The target is a bacterial carboxymuconolactone decarboxylase-like domain-containing protein.

Target sequence: MLIIIDTCPLMYQELLLTYCVWERKELSQRDRSLITVASLITGGNTEQLTFHLNKAKENGISEEELKEVIIHLAFYAGWPKSMSAMMVAKKVFSEGQ

Starting binder sequence: DDLDGPPSPRVLAIGRRHVQRGRDAKAAYEENGPEGSPLSAADVRQVDRMIEAIKGARTSRAVLRHVRALVDFLRPRLRAFLN

Backbone model:
């Protein structure tokens, strides 16, 4: 389950690639990254957050937009989870990874 | 237009939520110290004053105004902490 959500199995046969959620057209890859980052922050999953902040940037979400996501969620998901996300984001944005 | 009447249940819920966000911000300062928090000690005292302003507001308009002031106070400090 997590493998399908976080990464598409690029080494699988073409039939399996058509079932990769990230390649489906119902949502853009940008939108999928936005909701994935929000879900990880709200759920407190900082372990996967580094990967998905970088993937979000690859999918066209700017660092300034990602900072705003974290600030926004401080008022909705709560301060503790947003503070945890801020610590991860500071490393990602200041060190380039 | 009931903004000048007593705070509606919806507006009271908005006020309570933001009072809790201010309390959470203060708790983060107390737990992590100034370097682990977007707030200084003076900022925490200002948040306390804004919390009391929300709690003491007698109209929906006043609740929403004080909530906005708290958000406007906190957002730039969060952004600075991220930078």
């Amino acid at each position: 389950m997590l493998i399908i959500i976080d990464t598409c199995p690029l080494m699988y046969q073409e039939l399996l690639l058509t079932y990769c959620v990230w390649e489906r057209k119902e949502l853009s890859q940008r939108d999928r990254s936005l909701i994935t980052v929000a879900s990880l922050i709200t759920g407190g999953n900082t372990e996967q957050l580094t990967f998905h902040l970088n993937k979000a940037k690859e999918n066209g979400i700017s660092e300034e937009e990602l900072k705003e996501v974290i600030i926004h969620l401080a008022f909705y998901a709560g301060w503790p989870k947003s503070m945890s996300a801020m610590m991860v984001a500071k490393k990602v944005f200041s060190e380039g990874q | 237009d009931d903004l000048d009447g007593p705070p509606s249940p919806r507006v009271l819920a908005i006020g309570r939520r933001h009072v809790q966000r201010g309390r959470d911000a203060k708790a983060a300062y107390e737990e992590n110290g100034p370097e682990g928090s977007p707030l200084s000690a003076a900022d925490v005292r200002q948040v306390d004053r804004m919390i009391e302003a929300i709690k003491g507001a007698r109209t929906s308009r006043a609740v929403l105004r004080h909530v906005r002031a708290l958000v406007d106070f906190l957002r730039p400090r969060l952004r600075a902490f991220l930078n």

All structures and outcomes described here are computed predictions, untested by experiment.

The first mutant, L to M at position 78 in helix 3 of the binder, is predicted to bind better than the starting design. Leucine lies against target I71, F75, W79 and M86, and methionine keeps these partners while adding A74. Its flexible chain probably fits this hydrophobic surface more closely, although binder R21 loses a hydrogen bond to the backbone of target F75. This mutant becomes the parent sequence.

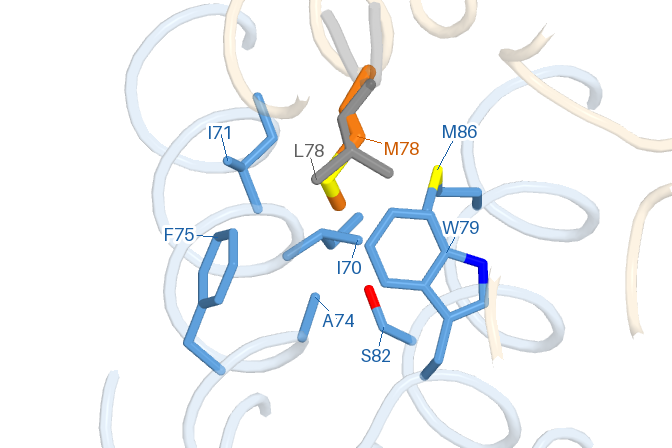
L to M at position 78, with the old side chain in gray, the new one in orange, and target residues including I71, A74, F75 and W79 in blue. Here and below, any dashes link polar atoms that lie close in one sampled model; the text follows the consensus of the predictions, so the two can differ.

With L to M at position 82, further along helix 3, predicted binding is essentially unchanged. Methionine retains the contacts with target K67, I71 and M86 and also reaches I70, while neighboring contacts show both gains and losses. Leucine is kept.

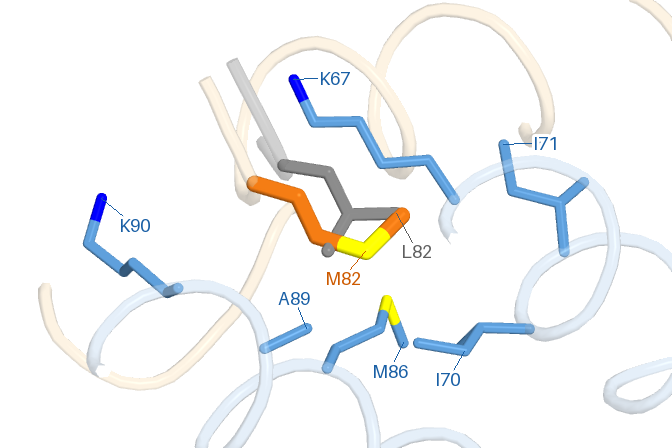
L to M at position 82, beside target K67, I70, I71 and M86.

The mutant carrying L to A at position 82 is far inferior by the score. It cannot be placed reliably on the target, so there are no new contacts to compare with those of leucine.

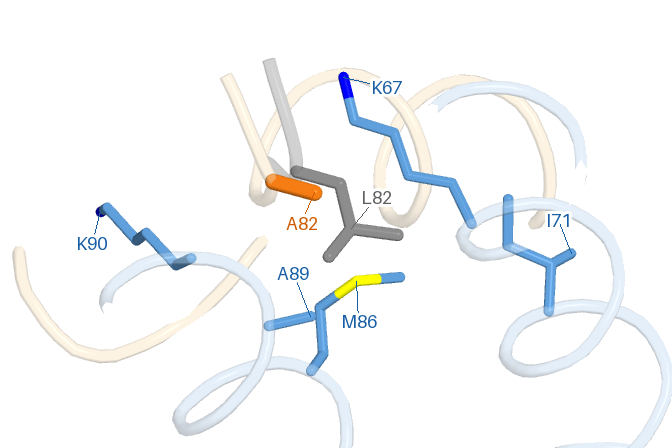
L to A at position 82, with target K67, I71 and M86.

L to G at position 82 performs about as well as the parent sequence, which is retained. Glycine only grazes target K67, M86 and K90, and other contacts shift, with binder R21 regaining its bond to the target F75 backbone. Since the whole side chain can be removed, lost leucine packing alone does not explain the alanine result.

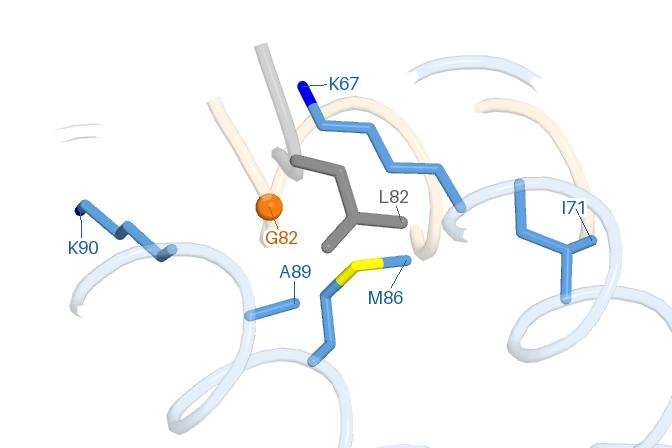
L to G at position 82, near target K67, M86 and K90.

In helix 1, R to W at position 17 underperforms in silico. Arginine makes only marginal contact with target F75, whereas tryptophan hydrogen bonds to its backbone and rests against Y76. However, binder R21 loses its bond to the target A74 backbone and its contact with G78, suggesting that the ring gains its place at a neighbor's expense.

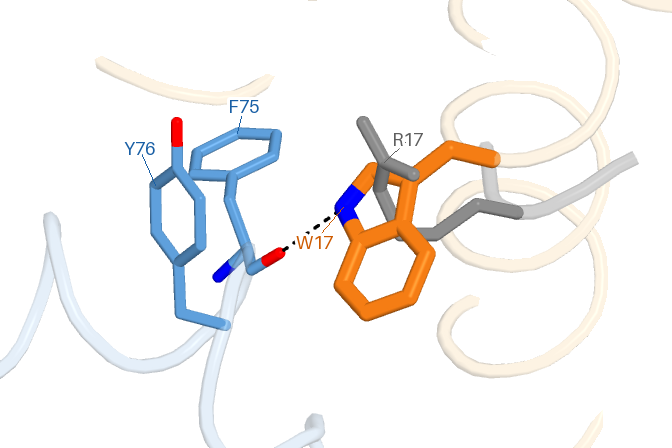
R to W at position 17, next to target F75 and Y76.

N to M at position 83, the binder's C-terminal residue, is predicted to destabilize the complex greatly. Asparagine hydrogen bonds to target K67, a role for which a methionine side chain is poorly suited. That loss may contribute, but the mutant yields no dependable bound structure in which to check it.

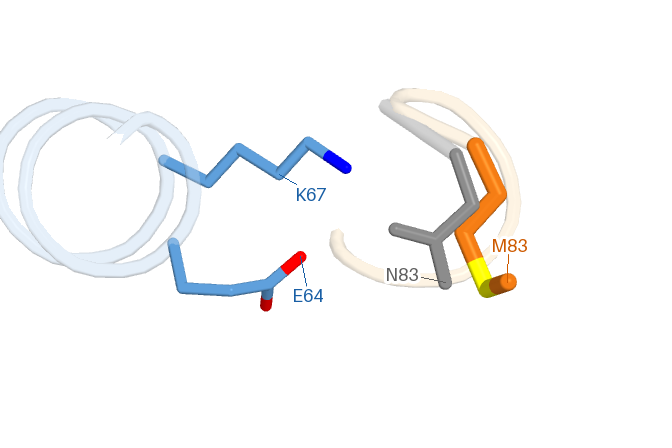
N to M at binder position 83, with target E64 and K67.

Predicted binding is reduced by A to F at position 25 in helix 1. Both residues touch target W79, so the ring finds no new partner, while binder D24 loses contact with target P80 and binder L74 with target W79. The added bulk may disturb the surrounding fit.

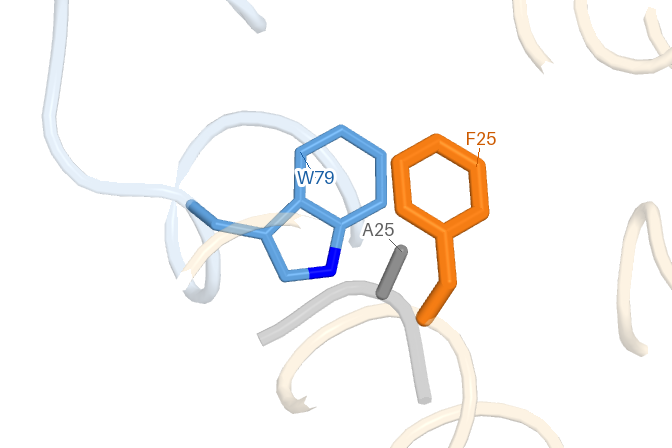
A to F at position 25, beside target W79.

The mutant with V to M at position 71 in helix 3 is predicted to bind worse. Either side chain meets target F75, but the salt bridge between binder R75 and target E68 disappears. This loss plausibly outweighs a new contact between binder R21 and target W79.

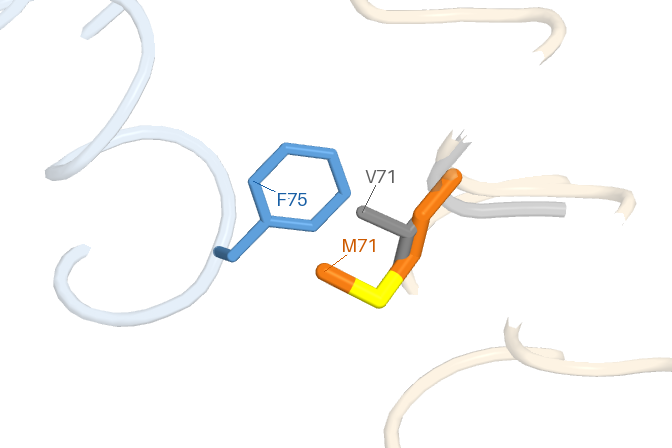
V to M at position 71, beside target F75.

D to E at position 24 in helix 1 outperforms the parent sequence in silico and is carried forward. Glutamate preserves the contacts with target W79 and P80 and adds a hydrogen bond to the W79 backbone, which the extra methylene presumably brings within reach. Binder R21 also gains bonds to the backbone of target F75 and Y76.

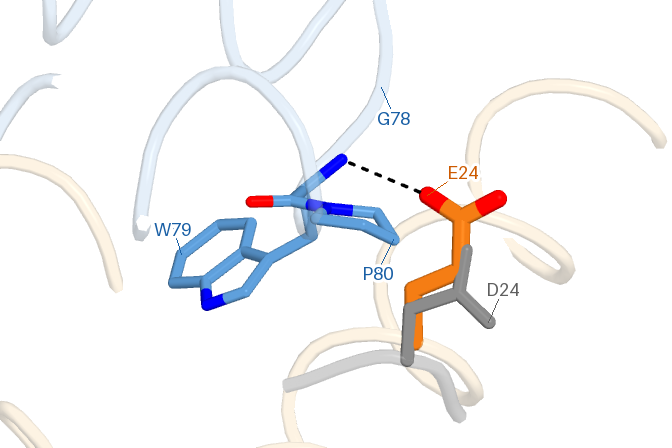
D to E at position 24, with target G78, W79 and P80.

F to A at position 81 in helix 3 is inferior by the score. Phenylalanine covers target M83, M86, M87 and K90, and its backbone hydrogen bonds to K90. Alanine scarcely reaches M86 and K90, and binder M78 loses contact with target F75. The methionine-rich patch appears to need a large nonpolar partner.

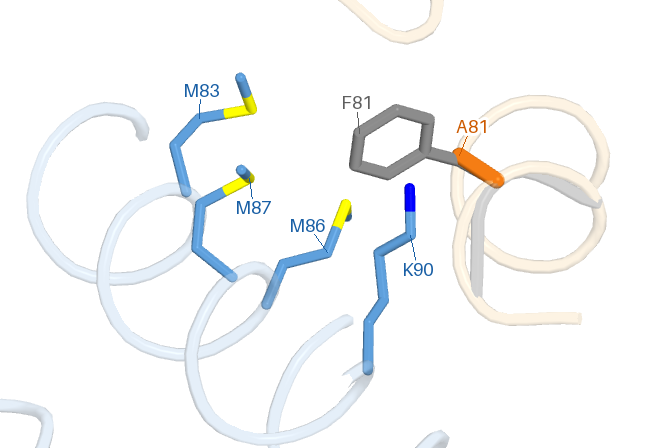
F to A at position 81, with target M83, M86, M87 and K90.

A to W at position 28 in helix 1 is predicted to stabilize the complex, and it enters the parent sequence. Where alanine only brushes target W79 and M83, the indole lies against both and against P80, probably filling unused space. Target M83 also exchanges its contact with binder F81 for one with binder M78.

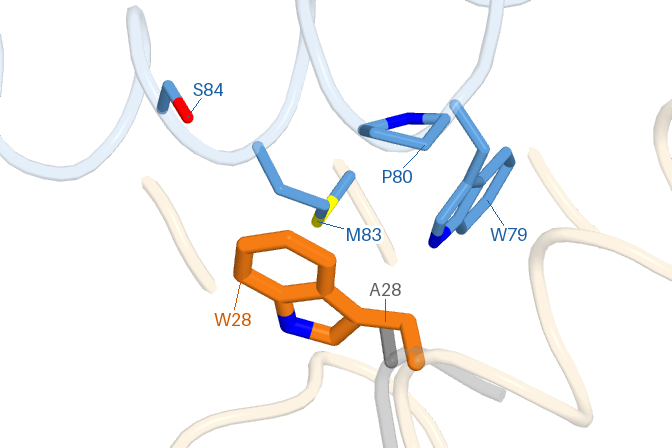
A to W at position 28, near target W79, P80 and M83.

R to K at position 79 in helix 3 leaves predicted binding about the same, and arginine stays. Lysine keeps the contact with target I71 but gives up the salt bridges to E64 and E68 and a hydrogen bond to the E64 backbone. These polar links may add little net stability, or a new contact between binder R17 and target Y76 may compensate.

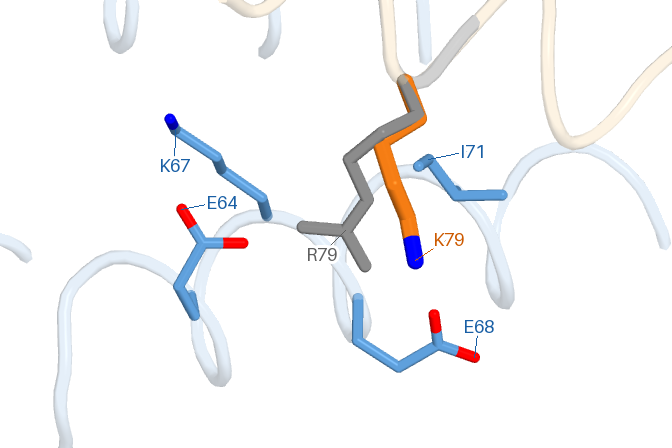
R to K at position 79, with target E64, E68 and I71.

The mutant bearing M to Y at position 78 is predicted to bind far worse. Tyrosine retains most of methionine's partners, trades target F75 for I70, and forms hydrogen bonds with target S82 and M83. These contacts do not account for so large a decline, though a rigid ring with a polar tip may be costly to bury here.

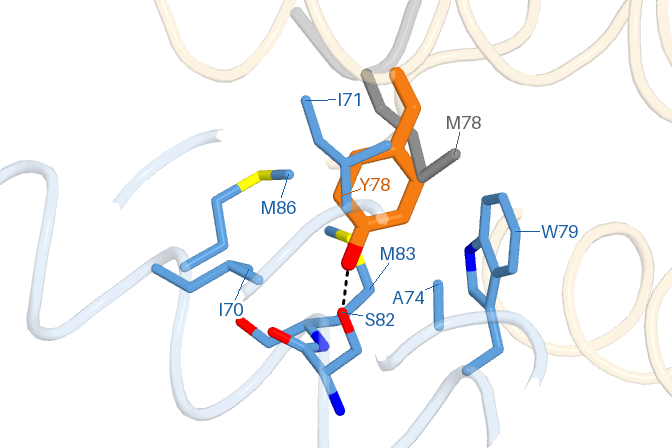
M to Y at position 78, among target I70, I71, W79, S82 and M83.

R to A at position 75 in helix 3 underperforms in silico. Arginine forms a salt bridge with target E68 and lies along I71 and F75, whereas alanine retains only a faint contact with I71. The penalty likely reflects the loss of both charge pairing and nonpolar contact.

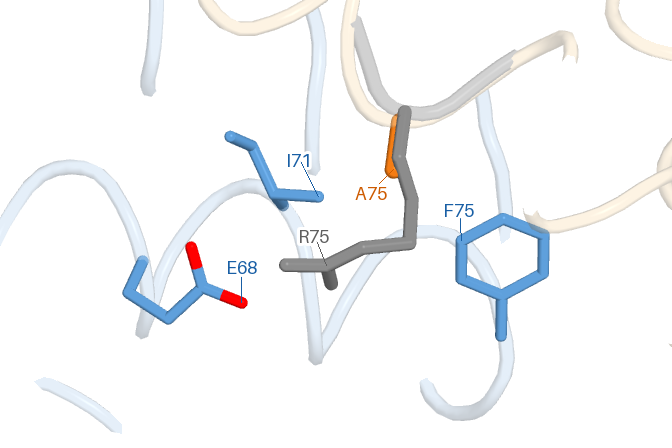
R to A at position 75, with target E68, I71 and F75.

E to D at position 24 restores the starting residue, and predicted binding is reduced. Aspartate still touches target W79 but loses the backbone hydrogen bond and the P80 contact, and binder R21 loses its bond to the target Y76 backbone. As the charge is the same, both comparisons at this position point to side-chain length.

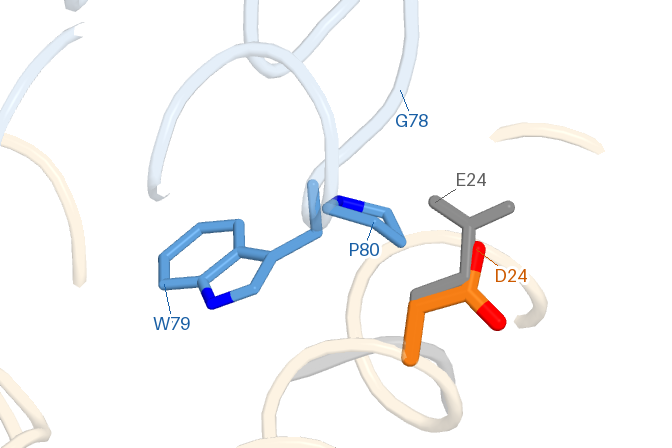
E to D at position 24, beside target G78, W79 and P80.

The mutation R to K at position 21 in helix 1 is predicted to destabilize the complex. Lysine remains against target F75 and G78 but makes none of arginine's hydrogen bonds to the backbone of A74, F75 and Y76. Positive charge alone seems insufficient, probably because the broad guanidinium group can bridge carbonyls that a single amine cannot.

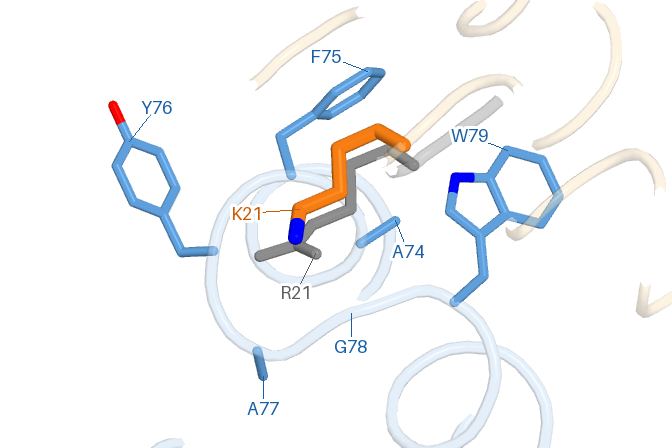
R to K at position 21, with target A74, F75, Y76 and G78.

A to M at position 25 is inferior to the parent sequence by the score. Methionine, like alanine, contacts only target W79. Meanwhile binder R21 loses its bonds to the backbone of target A74 and Y76, and binder R75 separates from target F75. Together with the phenylalanine result, this suggests little room for a large side chain, even a flexible one.

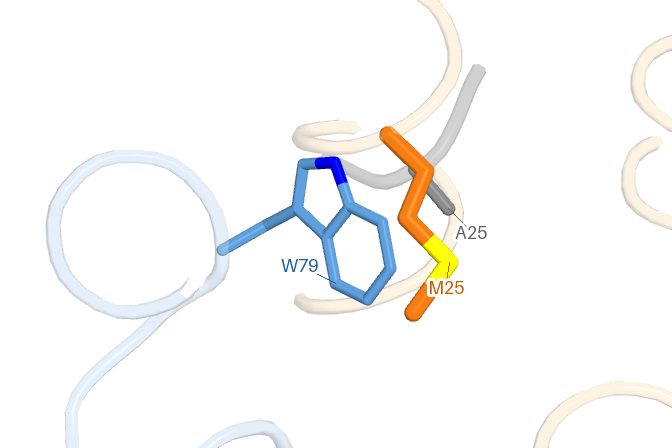
A to M at position 25, next to target W79.

The best design combines L to M at position 78, D to E at position 24 and A to W at position 28. Its interface is modelled with confidence, and it is predicted to bind far better than the starting design.

Final binder sequence: DDLDGPPSPRVLAIGRRHVQRGREAKAWYEENGPEGSPLSAADVRQVDRMIEAIKGARTSRAVLRHVRALVDFLRPRMRAFLN

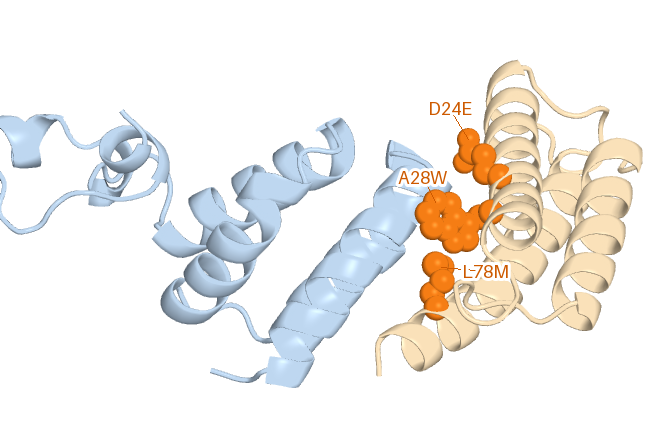
The final complex, with the target in pale blue, the binder in pale orange, and the side chains that differ from the start as orange spheres.

The predictions favor a binder that covers the hydrophobic surface formed by target I71, F75, W79, P80, M83, M86 and M87. On the binder, this calls for a flexible methionine at position 78 and large aromatic residues at 28 and 81. The preferred polar residues are arginine at 21 and glutamate at 24, which bond to the target backbone, arginine at 75, which pairs with target E68, and asparagine at 83, which bonds to target K67. Binder position 79 accepts lysine, and position 82 accepts methionine or glycine but, for unclear reasons, not alanine.

The predictions disfavor shortening binder E24, R75 or F81, replacing R21 with lysine, and placing tyrosine at 78 or methionine at 83. They also disfavor extra bulk at binder positions 17, 25 and 71, where each larger residue tried costs contacts elsewhere in the interface.